# Shaping a minibinder against hydroxyisourate hydrolase

A lone tryptophan stands out among the strands and loops that form this site on hydroxyisourate hydrolase from Actinocorallia. Our binder has 66 residues. Every structure here is computed, and every gain, loss or unchanged result is an estimate rather than a measurement.

Target sequence: MNITTRIIDTTTGRGAAGMPVRLDRYDGTAWEPVNEGETDADGRFEGAETVSGTHRLRFGTGPYFTAGTCFPELQVIFQLAVGPAEMRVDVAPYAYSARLEGR

Starting binder: QTLYVASKYAEGLSEEEKEKAKKAVKALFEKYKKEFPDLKVYLVTDATDEEMKDSIPEVFVNKSAN

Predicted starting complex, target first:
């Protein structure tokens, strides 16, 4: 199973392209890296194949907002279950929101 | 569903700037809670570097309550 993320830059109304994203899985004692990359031209990042359980997504909002942001790092911890899942994230220099969409 | 959401503030923000940003983020999540009543969000806007690196959900529950 995997998780995708879709990041919208609300200042442009378009996908946040080139944002660093890291996906980690909690193994019961520590966070293990699953994969990392940058969002594509539409603001999408594909998590690598993983197992169900506690995961986190870490977003490089500082590197993305080169003119500045109140929040240079953002993370979301969630439970990944069986079935398709998408983390929808809206970002701006001064605010953000997130939700997990599934079946 | 439950989300544990954390950010840290940029260096050099005044307390007024931090409070304004915190209120903006909280308002957006309150809007989602009205649309999705079963959504539960534990929000921490002022996480330390160590908390961003090492935190687990229970730490967010405790800090968000303060």
């Amino acid at each position: 199973m995997n998780i995708t993320t879709r990041i919208i830059d609300t200042t442009t109304g378009r996908g946040a392209a080139g944002m660093p994203v890291r996906l980690d899985r909690y193994d019961g004692t520590a966070w293990e890296p699953v994969n990392e990359g940058e969002t594509d031209a539409d603001g999408r990042f594909e998590g690598a194949e993983t197992v169900s359980g506690t995961h986190r997504l870490r977003f490089g909002t500082g590197p993305y907002f080169t003119a500045g942001t109140c929040f240079p790092e953002l993370q979301v911890i969630f439970q990944l279950a069986v079935g398709p899942a998408e983390m929808r994230v809206d970002v701006a220099p001064y605010a953000y929101s997130a939700r997990l969409e599934g079946r | 569903q439950t989300l544990y959401v954390a950010s840290k503030y940029a260096e050099g923000l005044s307390e007024e700037e931090k409070e304004k940003a915190k209120k903006a983020v909280k308002a957006l999540f309150e809007k989602y809670k009205k649309e999705f009543p079963d959504l539960k969000v534990y929000l921490v806007t002022d996480a330390t570097d160590e908390e961003m690196k090492d935190s687990i959900p229970e730490v967010f529950v405790n800090k968000s309550a303060n």

The binder's first strand pairs with the target strand carrying Q75 and I77, while its first helix lies over target A95 to R99. Each design alters the working design, the best so far. Residues belong to the binder unless marked as the target's.

## Design 1

Q: What does A24R do in the first helix?

A: The modelled interface improves. Alanine only grazes target Y94 and A95, whereas arginine rests against Y94, probably because its long side chain spans the gap. This becomes the working design.

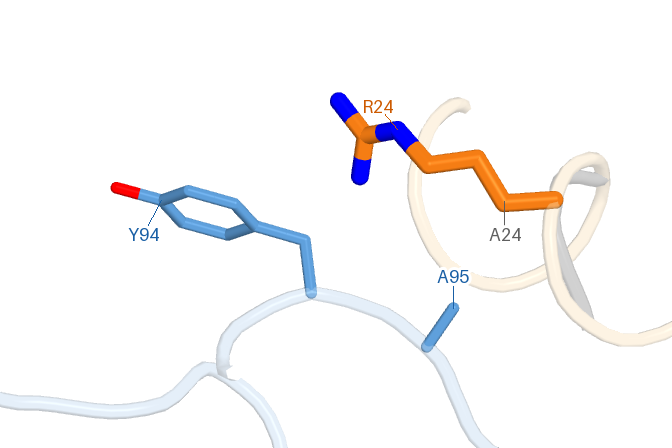
A24R beside target Y94 and A95, with the old side chain gray, the new one orange and the target blue. Here and below, any dashes link polar atoms that lie close in one sampled model; the text goes by what most predictions agree on, which may be fewer bonds.

## Design 2

Q: How does Q1H + V5I + S55N fare?

A: It is expected to hurt, and is dropped. Each new residue keeps its predecessor's partners: target L100, V76 and Y96, and W31, respectively. Y32 loses its hydrogen bond to target R99, but the contacts identify no culprit.

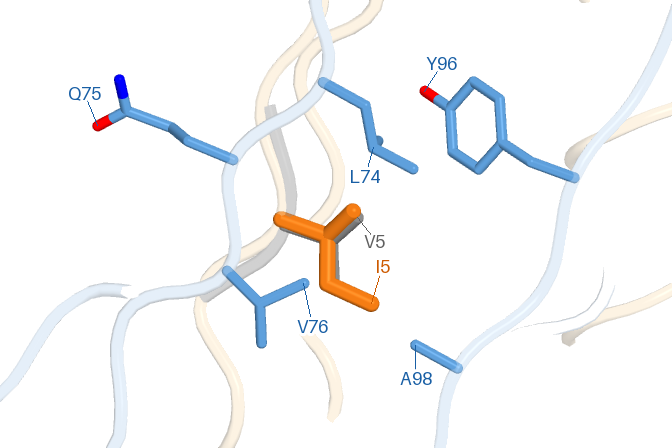
V5I with target V76, Y96 and their neighbors.

## Design 3

Q: What about L3I + R24K + I56V?

A: These changes are predicted to be harmless, but without a gain they are not kept. I3 retains target V76 and A98 while giving up M87 and R99, K24 shifts from target Y94 to A95, and V56 still meets target Y26. Similar side chains seem tolerated here.

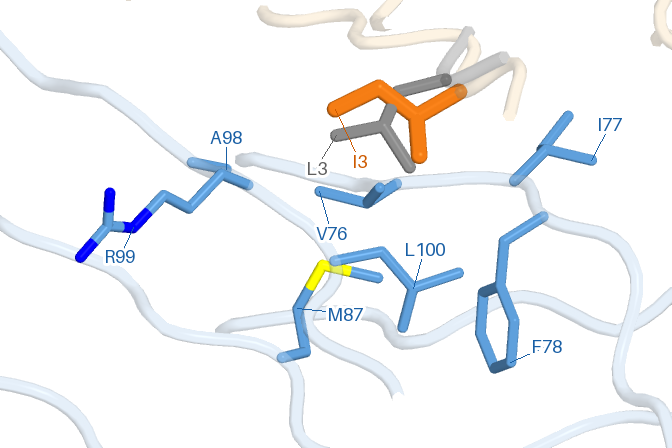
L3I among target V76, M87, A98 and R99.

## Design 4

Q: Where does A6V + L28K + K53R take us?

A: The trio is predicted to stabilize the complex, and all three changes carry forward. V6 keeps the backbone pairing with target Q75, and R53 the backbone hydrogen bond to target R56. K28 settles against target S97, which leucine only brushed. Valine favors strands and lysine suits a polar neighbor, but neither can be credited alone.

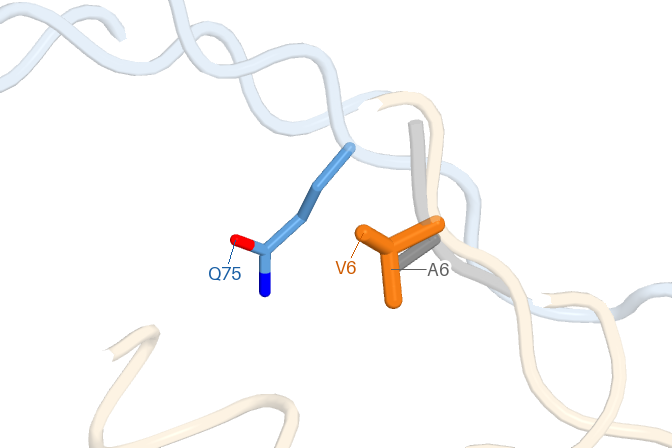
A6V next to target Q75.

## Design 5

Q: What happens with L3P + S7A + T45N?

A: The modelled interface deteriorates sharply, leaving no reliable placement for the binder. Previously, L3 touched target L100, T45 touched target F71, and S7 hydrogen-bonded to target Y96. Proline may disrupt the strand, and alanine lacks serine's hydroxyl. The working design stays.

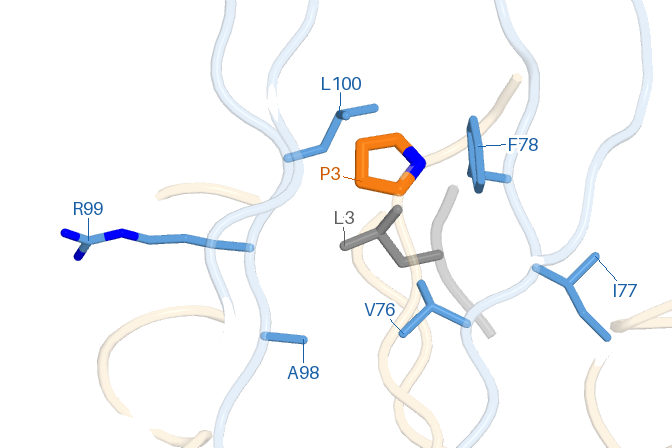
L3P near target V76, R99 and L100, overlaid on the earlier design's pose.

## Design 6

Q: How does the complex respond to Q1V + A10W + Y32W?

A: It is predicted to be strongly destabilized, with no trustworthy arrangement, so we keep none of these. Q1 had rested on target L100, A10 against target C70 and P72, and Y32 on target R99 while hydrogen-bonding to the target's L100 backbone. Tryptophan may crowd either of the last two spots.

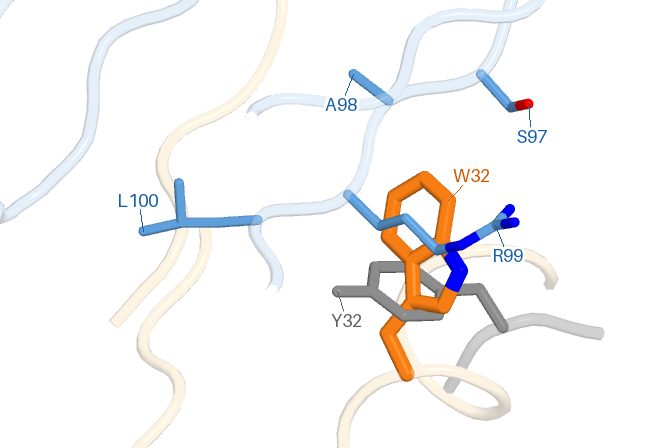
Y32W beside target S97, A98, R99 and L100.

## Design 7

Q: What do we expect from L3Y + A21I + F29L?

A: The combination is predicted to diminish binding and is set aside. Y3 reaches beyond target L100 to V76, F78, A98 and R99, and I21 stays on target C70 and F71. However, L29 scarcely reaches target A98, where phenylalanine covered Y96 through A98. Losing that broad ring may outweigh the added contacts.

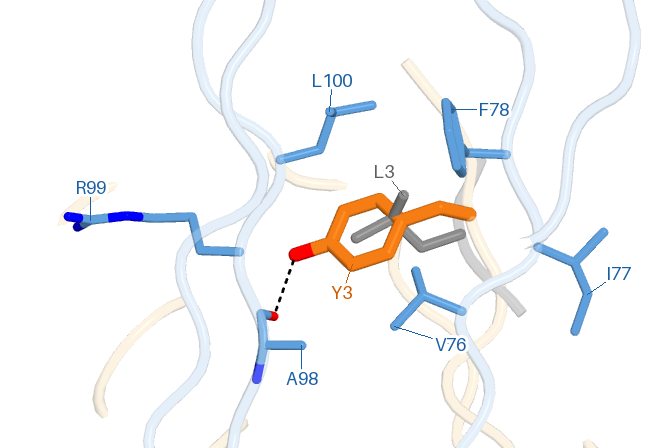
L3Y among target V76, F78, A98, R99 and L100.

## Design 8

Q: What follows from Y4L + V5Y + V6D in the first strand?

A: These are expected to hurt badly, and the binder's position becomes uncertain. Y4 and V6 had paired with the backbones of target I77 and Q75, while V5 nestled against target V76 and Y96. Tyrosine may be too large there, and aspartate is a poor strand former. All are discarded.

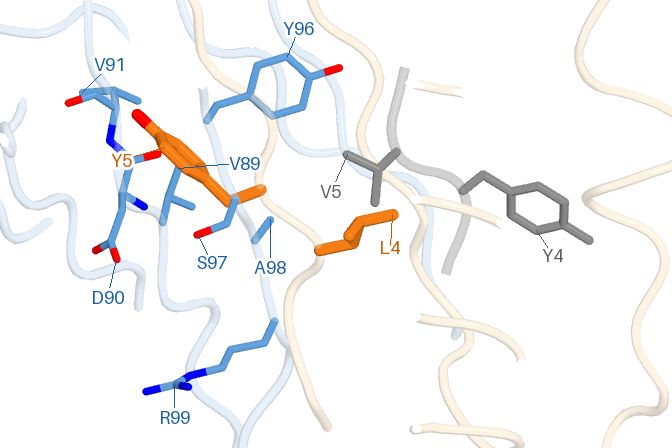
Y4L + V5Y near target Y96, S97 and A98, overlaid on the earlier design's pose.

## Design 9

Q: And T2W + S7W + T45L?

A: This set is predicted to be very harmful and goes no further. W2 lies along target I77 to Q79, which threonine hardly reached. But W7 loses target L74 and the hydrogen bond to Y96, and L45 leaves target F71. Contacts at positions 1, 3 and 5 also lapse, suggesting that the added bulk displaces the strand.

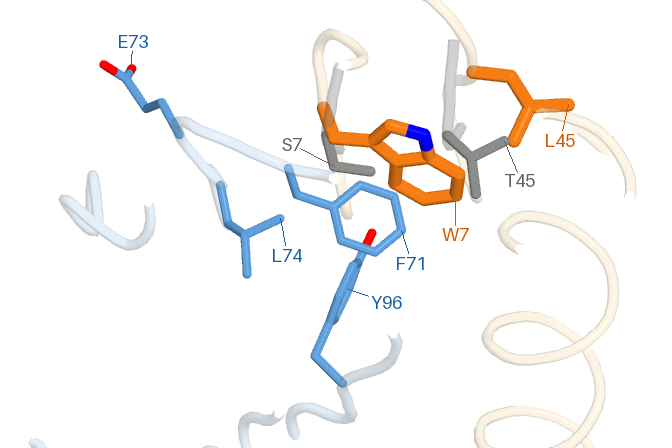
S7W + T45L around target F71, L74 and Y96.

## Design 10

Q: What is the effect of S7N + A21G + S55D?

A: Predicted binding diminishes greatly, so the working design stands. N7 preserves the hydrogen bond to target Y96 but loses L74. G21, lacking a side chain, lets go of target F71 and C70. D55 only skims target W31 and forfeits serine's hydrogen bonds to target R56 and Q75. Any of these losses could contribute.

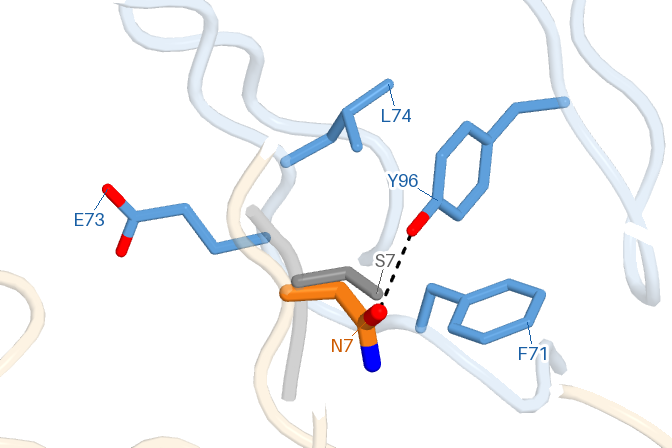
S7N with target F71, L74 and Y96.

## Design 11

Q: What does R24F do by itself?

A: The modelled interface holds about level, and arginine stays. Phenylalanine still leans on target Y94, though it cannot hydrogen-bond to that residue's backbone as arginine now does. Together with the alanine and lysine results, this suggests that reach matters more than charge.

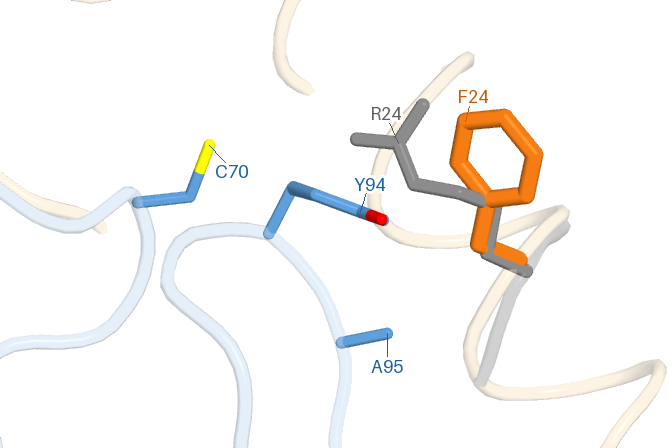
R24F beside target Y94 and A95.

## Design 12

Q: How about S7R + V25I + D54I?

A: A large destabilization is predicted, with no dependable fit, and the changes are rejected. S7 and V25 had both sat against target F71 and Y96, where larger residues may lack room. D54 had reached target W31 through a backbone hydrogen bond.

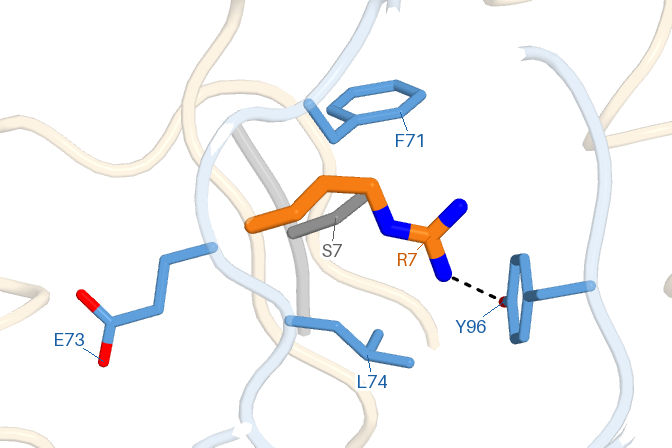
S7R near target F71, E73, L74 and Y96.

## Design 13

Q: What comes of V6A + L13V + L43F?

A: The modelled interface deteriorates, so nothing is adopted. A6 still pairs with target Q75 and V13 still touches target C70, but F43 loses leucine's contact with target Y96. That loss, or alanine's weaker preference for strands, might be responsible.

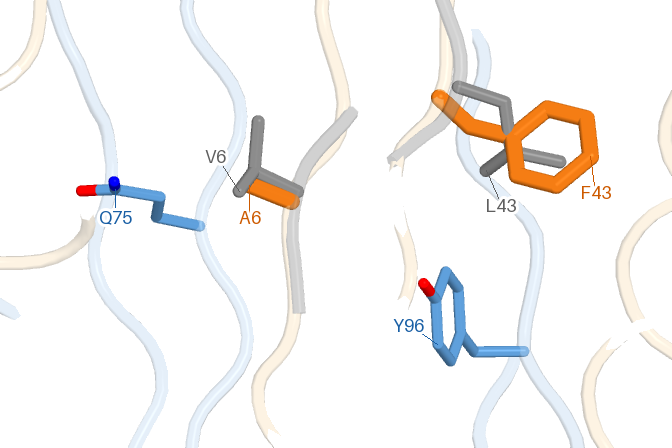
V6A + L43F with target Q75 and Y96.

## Design 14

Q: What does L13V + K40T + P57L bring?

A: It is predicted to boost binding and becomes the working design. V13 keeps target C70, and position 40 has no lasting target contact before or after. In the third helix, L57 meets target I77, which proline was no longer holding. That hydrophobic pairing is a plausible cause, though it is not tested alone.

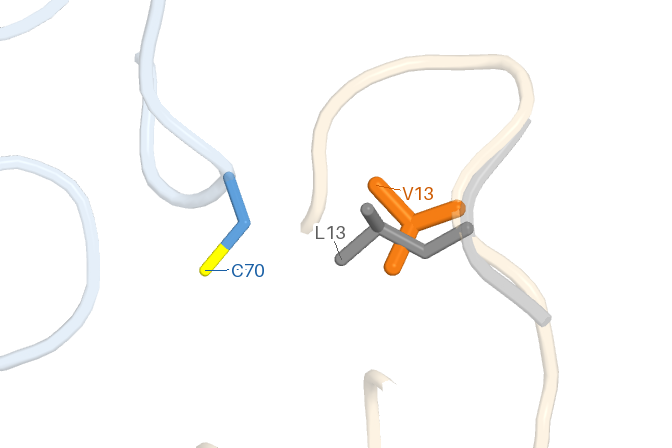
L13V beside target C70.

## Design 15

Q: What about the single loop change S55G?

A: It is expected to hurt, so serine remains. Serine lies against target W31 and hydrogen-bonds to target R56 and Q75, while glycine offers only a backbone hydrogen bond to W31. A small hydroxyl side chain appears to suit this polar spot.

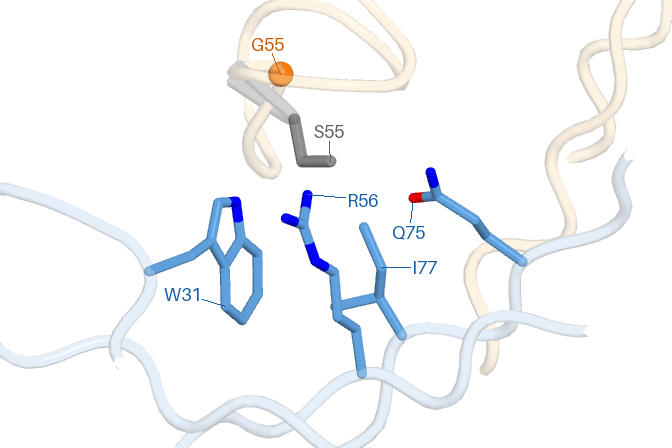
S55G among target W31, R56 and Q75.

## Design 16

Q: How does K8N + R53Y + S55V turn out?

A: The prediction is severely harmful, no convincing complex emerges, and the changes are dropped. Neutral asparagine cannot replace K8's salt bridge to target E73, and valine cannot make S55's side-chain hydrogen bonds. R53 had reached target R56 through a backbone hydrogen bond, so tyrosine's role is unclear.

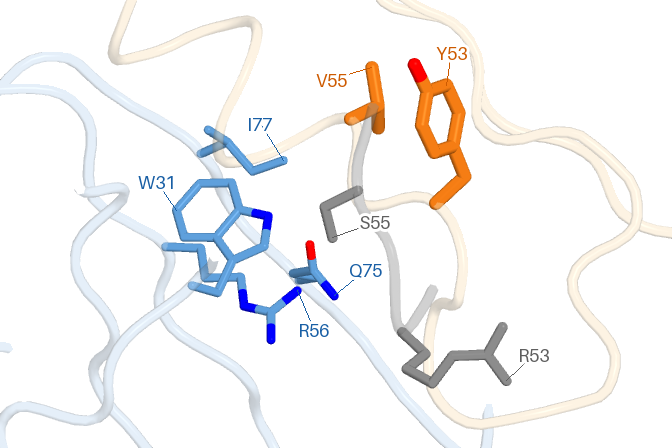
R53Y + S55V near target W31, R56 and Q75, overlaid on the earlier design's pose.

## What this target wants

Design 14 is the best overall, with a confidently modelled interface predicted to be much better than the starting one. It carries A6V + L13V + A24R + L28K + K40T + K53R + P57L.

Final binder: QTLYVVSKYAEGVSEEEKEKAKKRVKAKFEKYKKEFPDLTVYLVTDATDEEMRDSILEVFVNKSAN

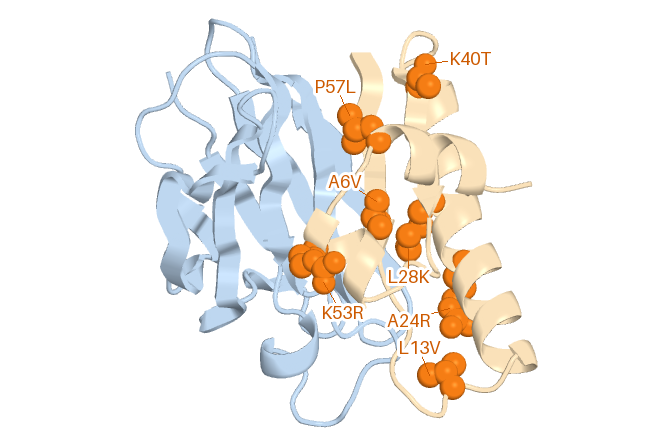
The final complex, with the target pale blue, the binder pale orange and side chains that differ from the start as orange spheres.

The predictions favor an intact first strand, with Y4 and V6 paired to target I77 and Q75. Around target F71 and Y96 they favor compact side chains at 5, 7, 21 and 25, with larger hydrophobic F29 and L43 also against Y96. Every design replacing S7 does far worse, though always alongside other changes.

Single changes give the clearest guidance: position 24 benefits from a side chain long enough to reach target Y94, and position 55 prefers serine to glycine beside target W31, R56 and Q75. Less directly, the models support K8 opposite target E73, Y32 on target R99 and leucine at 57 against target I77.

The predictions argue against proline or aspartate in the first strand, bulky residues at 5, 7 or 10, and trimming 21 or 29, although these warnings all rest on combined changes.